The target is a bacterial PD(D/E)XK endonuclease domain-containing protein.

Target sequence: MSKARYYFAELYVAGLLANAGWNVYFPHRDKGMDFIISKTGTDGREIIRPVQVKGKYLSADKGNKSTYGYVGKLKQVHPDMVLAIPFFSVNQPGPALFVAYMPFSRIKKHSRGYRCQPAAFRNGKPIPRPDYKKFFDNEGLALIEKPDWNNY

Starting minibinder sequence: MIIEIIAEVIAELTIEEVRRLANSERVLKKIEEGEGDNTFFYVRKDPKSGKIVITKLSLRDLD

This is the structural model for those sequences.
Amino acid sequence: MSKARYYFAELYVAGLLANAGWNVYFPHRDKGMDFIISKTGTDGREIIRPVQVKGKYLSADKGNKSTYGYVGKLKQVHPDMVLAIPFFSVNQPGPALFVAYMPFSRIKKHSRGYRCQPAAFRNGKPIPRPDYKKFFDNEGLALIEKPDWNNY
Amino acid sequence: MIIEIIAEVIAELTIEEVRRLANSERVLKKIEEGEGDNTFFYVRKDPKSGKIVITKLSLRDLD
Repeated sequence: MSKARYYFAELYVAGLLANAGWNVYFPHRDKGMDFIISKTGTDGREIIRPVQVKGKYLSADKGNKSTYGYVGKLKQVHPDMVLAIPFFSVNQPGPALFVAYMPFSRIKKHSRGYRCQPAAFRNGKPIPRPDYKKFFDNEGLALIEKPDWNNY
Repeated sequence: MIIEIIAEVIAELTIEEVRRLANSERVLKKIEEGEGDNTFFYVRKDPKSGKIVITKLSLRDLD
């Protein structure tokens, strides 16, 4: 299996963040965060956020229901972080179905690691949970730059 | 101490190429080949072209 498959989600999210006006920096790979993003806010202050990416490769088979929201062990957590969760279909090449951008306050610690479940399965398809819709795609991108991001 | 930053563009992608994951294996291979202790990668949109540009940044001590 190509090593590149394991990093598709990182490149994809970096591209989306760059397209939204963020500067994206890939630090040394063993530091516990996938990259760091920065942007000059409307008030002139720099906004800096660590980012972790957890790609979900969804299929119609039985396993999707039990694991769709589990993020496993995060390498590191930070109160200003973004947990970016692109949801890909494994059946066809193409863009993510949707992307969640989750703040630290929505990441729950559990005995097996950390949990963040912004989507659920309905009729064999992943659908953003209603309580979490604001964290998806363009709405989610707009929240990342807000000063109170870590409290959403 | 004198530190030089060397910048090399390794990819220029349209947003459509990003969304389709076009050339992702080629780009990831270039990132892997360029990894090092004093090497970073910088991704941003070029405001003139609208393309997503991936740049390798290398720090070199000239002392």

All structures and outcomes below are computed rather than measured, and reflect a model's assessment of how well each design might bind.

## Mutant 1: E25P, E32R, G36A

With E25P, E32R and G36A, the binder ranks far worse than the starting design, which remains the parent, the best design so far. In the parent, E32 of helix 2 lies against target K3, while E25 and G36 graze target F8 and H28. The mutant cannot be placed reliably on the target. Proline may distort the helix and arginine may repel the target lysine, but neither effect is isolated.

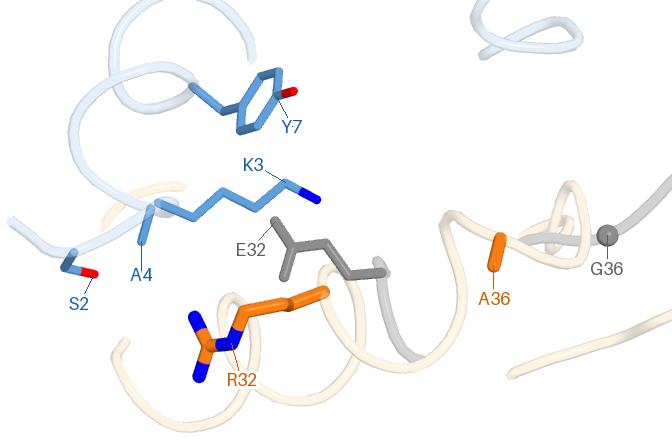
E32R and G36A overlaid on the parent's pose near target S2, K3, A4 and Y7, with old side chains gray, new ones orange and target residues blue. Throughout, dashed lines are the polar contacts of just the one model drawn; the discussion ignores those that don't recur across predictions.

## Mutant 2: R19K, R20Q, F40L

Together, R19K, R20Q and F40L are predicted to improve binding. Binder K19 settles against target Y12 and P95, which the arginine only brushed, and Q20 just reaches target F8. On strand 2, position 40 trades target P27 for Y25. Binder I15 and I31 gain contacts with target L16 and F26, although L21 and L28 lose target Y12 and F8. The slimmer lysine may fit better against the tyrosine and proline rings. All three substitutions are carried forward.

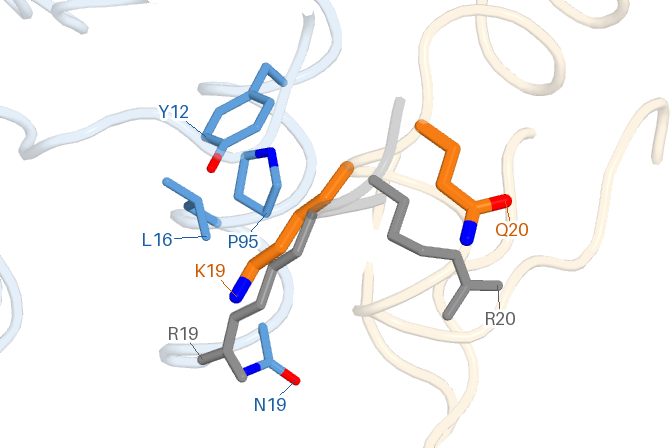
R19K and R20Q with target Y12, L16, N19 and P95.

## Mutant 3: I15T, K45A

The pair I15T and K45A is computed to be strongly unfavorable. Both parent residues converge on target N19: I15 rests against it and neighboring L16, while K45 lies along it and hydrogen bonds to its backbone. Alanine cannot make that bond and threonine offers less nonpolar surface, which may explain why no dependable binding mode emerges.

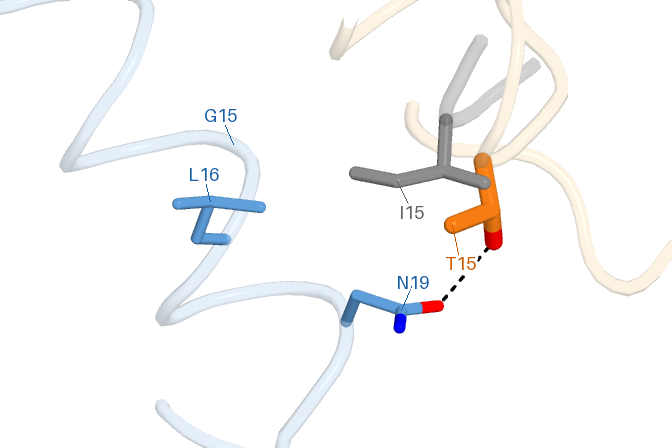
I15T beside target G15, L16 and N19.

## Mutant 4: Q20I, D37Y, I52H

Introducing Q20I, D37Y and I52H is predicted to impair binding severely. The parent's Q20 hardly meets the target, but D37 forms a salt bridge with target R29, and I52 on strand 3 covers target A18 and N19. Tyrosine removes the charge, and histidine brings a polar ring to an aliphatic contact. Either could matter, though the mutant's position is too uncertain to tell.

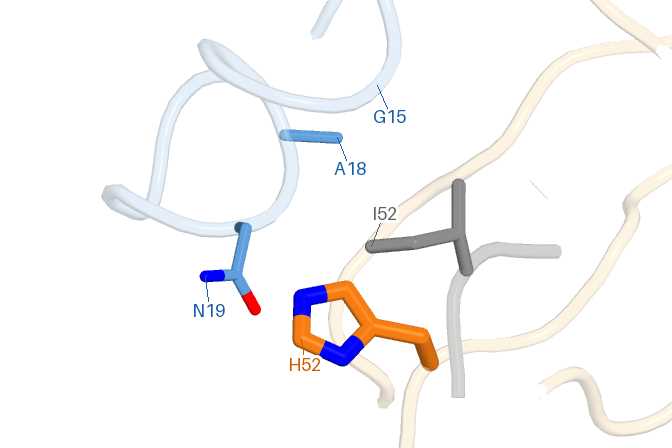
I52H superimposed on the parent's pose, with target G15, A18 and N19.

## Mutant 5: K19F, G36W, I52Y

The mutant bearing K19F, G36W and I52Y ranks far below the parent, and no credible complex is predicted. Aromatic rings replace the lysine against target Y12 and P95, the loop glycine near target R29, and the isoleucine over target A18 and N19. Crowding is a plausible cause, particularly at binder position 52, which faces the target helix.

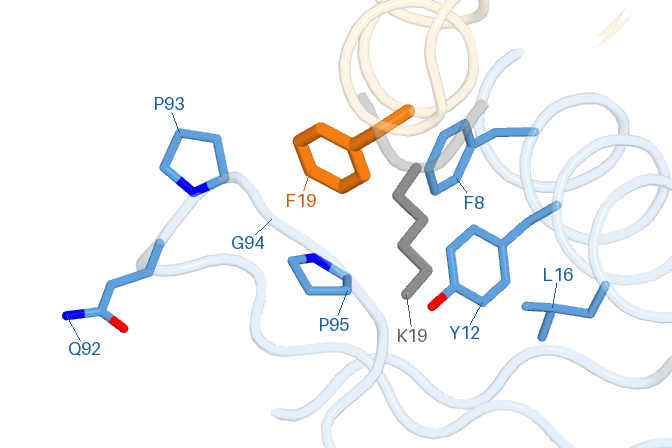
K19F among target F8, Y12, L16, Q92, P93, G94 and P95.

## Mutant 6: L40P, F41Y, V43P

L40P, F41Y and V43P are computed to be highly unfavorable as a set. In the parent, L40 contacts target Y25, and F41 and V43 form backbone hydrogen bonds with target F26 and V24, pairing strand with strand. Proline lacks an amide hydrogen and fits poorly within a β-strand, so disrupted pairing probably explains the absence of a well-defined pose.

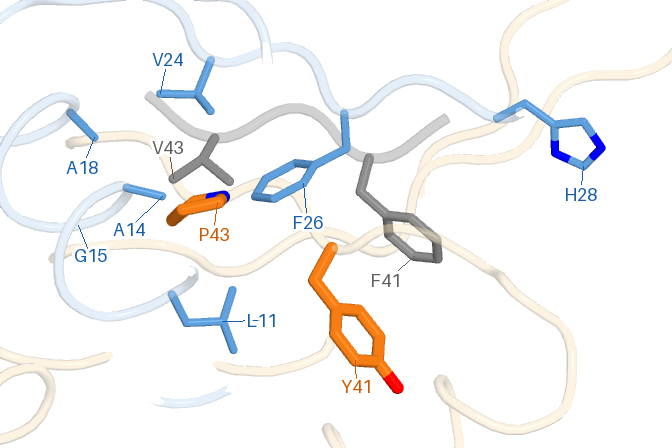
V43P and F41Y with target L11, A14, G15, A18, V24, F26 and H28.

## Mutant 7: I31M, Y42L

Combining I31M with Y42L gives a design that ranks better and becomes the parent. Binder M31 retains the contact with target F26. L42 still lies across target N23 and Y25, without the tyrosine's hydrogen bond to N23. Nearby, binder E35 moves from target H28 to R29, D37 loses its salt bridge, and F41 leaves target H28. Flexible methionine may adapt better to the phenyl ring, but the contacts do not clearly explain the gain.

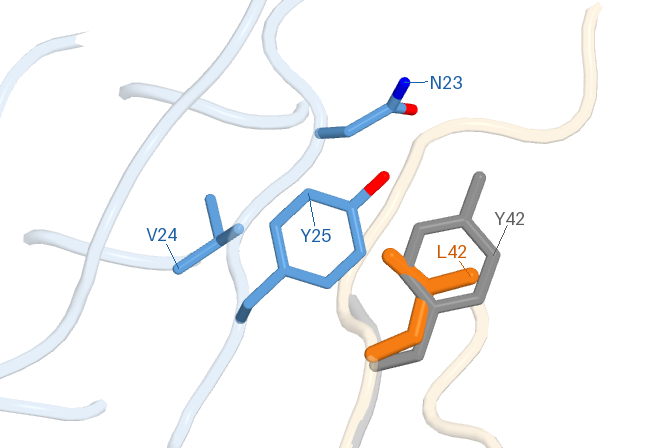
Y42L opposite target N23, V24 and Y25.

## Mutant 8: I15E, K19R, L40F

I15E, K19R and L40F are predicted to impair binding greatly. Binder E15 hydrogen bonds to target N19 but gives up the contact with L16, and binder K45 shifts its hydrogen bond from the backbone of N19 to the side chain. R19 keeps target Y12, and F40 sits closer to target Y25 than the leucine did. A charge beside the target helix may be costly, although the other two substitutions reverse part of mutant 2 and could share responsibility.

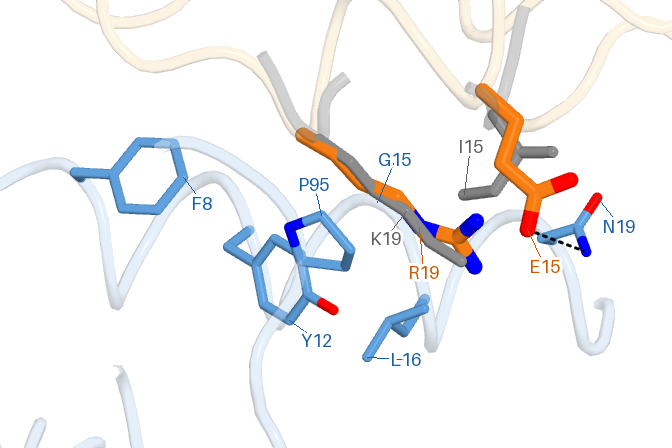
K19R and I15E with target F8, Y12, G15, L16, N19 and P95.

## Mutant 9: S24K, D37N, L40A

After S24K, D37N and L40A, the design ranks much worse and has no reliable placement. The parent's small S24 sits against target F8, where lysine may not fit. D37 only skims target H28, and L40 the target strand around Y25, so their direct contacts offer little explanation.

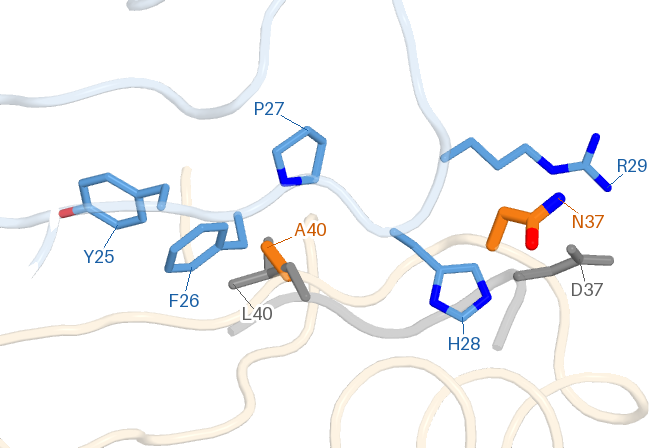
D37N and L40A near target Y25, F26, P27, H28 and R29.

## Mutant 10: I15N, V18I, L42W

The combination of I15N, V18I and L42W is computed to be roughly neutral, and the parent is retained. Binder N15 keeps target N19 but loses L16, whereas I18 fits against target L11 and G15, which valine scarcely reached. W42 lies on target Y25 and hydrogen bonds to N23. Gains and losses may cancel, and in this company position 15 tolerates an uncharged polar residue.

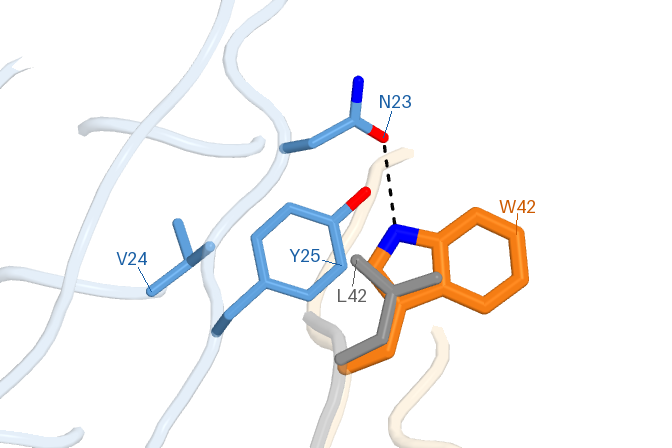
L42W alongside target N23, V24 and Y25.

## Mutant 11: L21N, L28E, T39S

A large impairment of binding is predicted for L21N, L28E and T39S. In the parent, L21 meets target F8 and P93, L28 meets target Y7 and L11, and T39 is peripheral. Placing an amide and a carboxylate against this largely nonpolar surface probably undermines the docking of helix 2, consistent with the lack of a convincing complex.

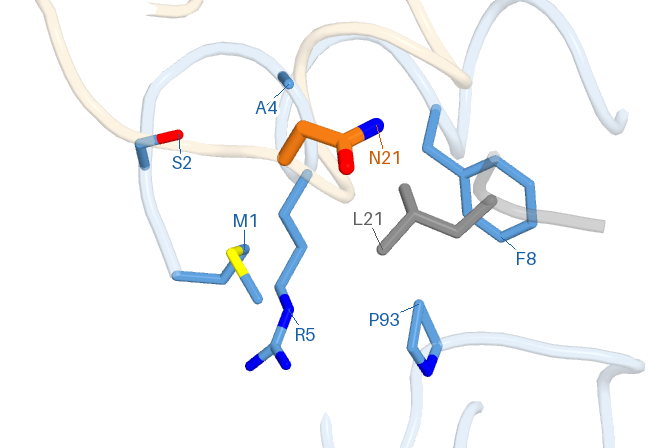
L21N laid over the parent's pose, with target M1, S2, A4, R5, F8 and P93.

## Mutant 12: L21H, G36A, L40I

L21H, G36A and L40I are jointly computed to be favorable, and this mutant becomes the parent. Binder H21 keeps target F8 but releases P93, while A36 and I40 touch the target as lightly as their predecessors. The new contacts arise elsewhere: binder L28 gains target Y6 and F8, and M31 also reaches Y6, as E25 and E35 leave target A4 and R29. Helix 2 may be better seated among these aromatic residues, though no single substitution can be credited.

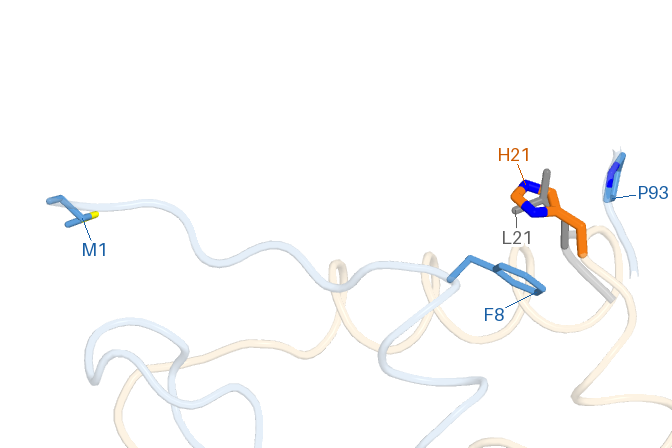
L21H with target M1, F8 and P93.

## Mutant 13: I2R, D37E, T39V

Predicted binding is essentially unchanged by I2R, D37E and T39V, which are not kept. Position 2 makes no lasting contact in either form. Where D37 hydrogen bonded to target H28, E37 rests against it and forms a hydrogen bond involving the backbone, and V39 just reaches the same histidine. The loop seems to exchange one arrangement for a comparable one.

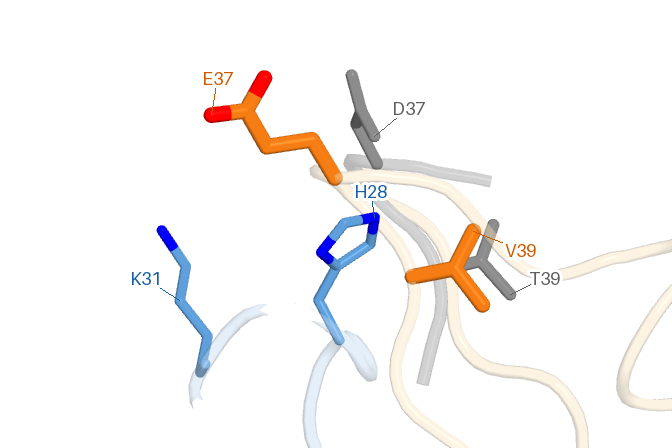
D37E and T39V near target H28 and K31.

## Mutant 14: E35A, D37E

The double mutant E35A and D37E ranks far worse and cannot be positioned with confidence. The parent's E35 lies against target Y6 and, like D37, hydrogen bonds to target H28. Alanine can neither reach as far nor accept that bond. Since mutant 13 tolerates D37E, the loss of E35 is the likelier cause.

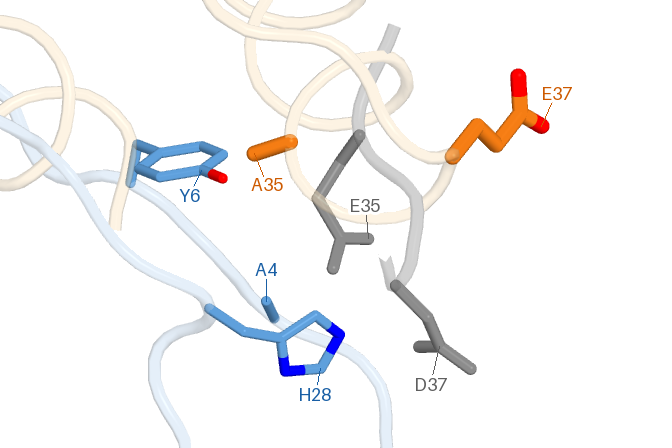
E35A and D37E overlaid on the parent's pose, with target A4, Y6 and H28.

## Mutant 15: I2R, D37E

With I2R and D37E, the design ranks about level with the parent, which stays. Position 2 remains off the interface, E37 leans on target H28 without the aspartate's hydrogen bond, and binder E35 gains a hydrogen bond to target Y6. D37E again appears harmless, strengthening the inference that E35A drives the result of mutant 14.

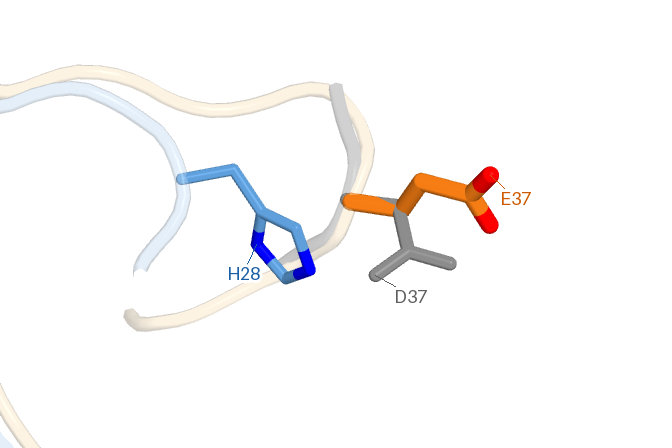
D37E beside target H28.

## Mutant 16: R44N, I52K

R44N and I52K are predicted to impair binding sharply, leaving the complex ill defined. The parent's R44 only brushes target A18, W22 and N23, whereas I52 sits against target A18 and N19. A charged lysine probably suits the alanine's methyl group poorly, although R44N may contribute.

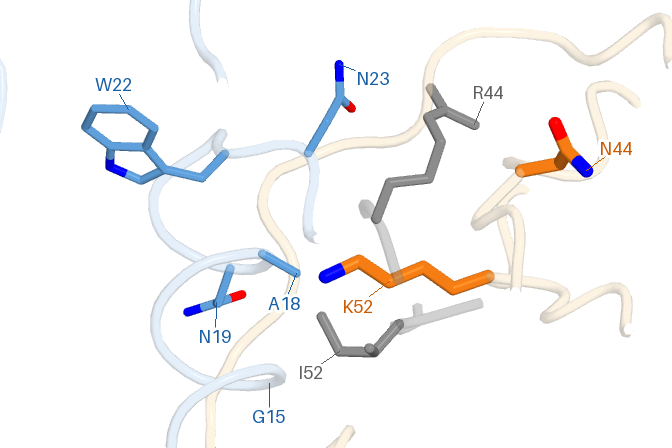
I52K and R44N superimposed on the parent's pose, with target G15, A18, N19, W22 and N23.

## Mutant 17: V18L, L28M, R44I

The set V18L, L28M and R44I is computed to be unfavorable. Binder L18 and I44 turn glancing contacts with target L11 and N23 into closer ones, and M28 keeps the leucine's partners, target Y6, Y7, F8 and L11. Binder V43 gains side-chain contact with target V24, while L42 loses target N23. These contacts do not account for the decline.

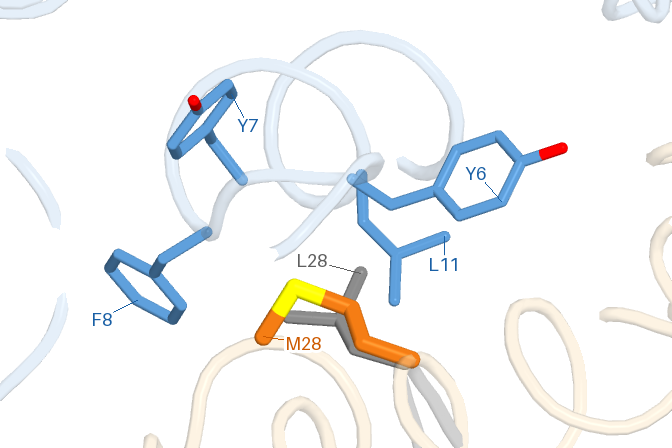
L28M among target Y6, Y7, F8 and L11.

## Mutant 18: V43I, I52T

With V43I and I52T, the binder ranks much worse. I43 preserves the backbone hydrogen bond to target V24 and the contact with F26, but T52 loses target N19 and scarcely reaches A18. The binder shifts, drawing L28 and M31 away from target Y6, and E32 from target R5. Reduced nonpolar surface at position 52, added bulk at 43, or both may cause the displacement.

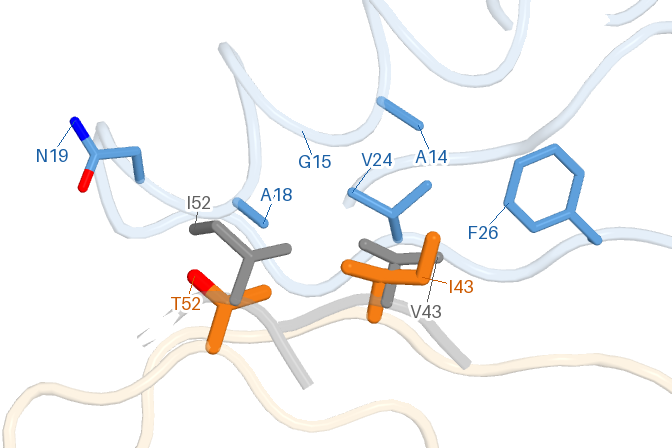
V43I and I52T with target A14, G15, A18, N19, V24 and F26.

## The final design and what the predictions favor

The best design is mutant 12, which ranks far better than the start and has a confidently predicted interface. It carries R19K, R20Q, L21H, I31M, G36A, F40I and Y42L, accumulated through mutants 2, 7 and 12.

Final sequence: MIIEIIAEVIAELTIEEVKQHANSERVLKKMEEGEADNTIFLVRKDPKSGKIVITKLSLRDLD

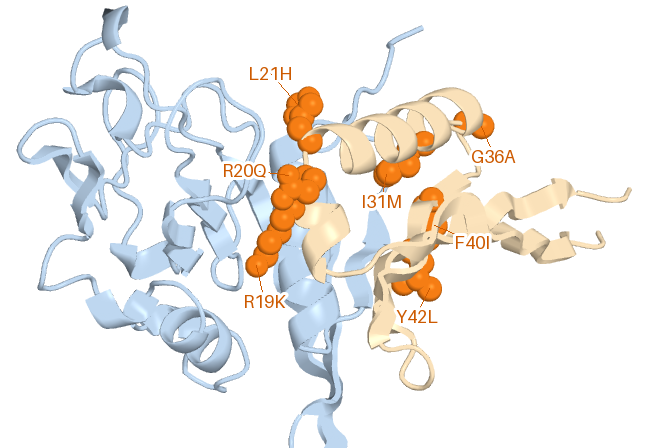
The final complex, with the target pale blue, the binder pale orange and side chains that differ from the start as orange spheres.

The predictions favor a binder whose strand 2 pairs with target V24 and F26 through the backbone of V43 and F41, with aliphatic residues acceptable at 40 and 42. On helix 2, they favor nonpolar V27, L28 and M31 against the patch formed by target Y6, Y7, F8, L11 and F26, with H21 and a small S24 beside target F8. Around target A18 and N19, the preferred arrangement combines isoleucine at 52, an uncharged residue at 15 and the hydrogen-bonding K45, while binder K19 lies against target Y12 and P95. In the loop, glutamate at 35 appears important for bridging target Y6 and H28, whereas position 37 accepts either acid.

Because the substitutions come in groups, the liabilities are inferred. The predictions argue against proline in helix 2 or the paired strand, negative charge at 15 or 28, and truncation of E35 or K45. They also argue against replacing I52 with a polar, charged or aromatic residue, since every mutant that does so ranks far worse than its parent.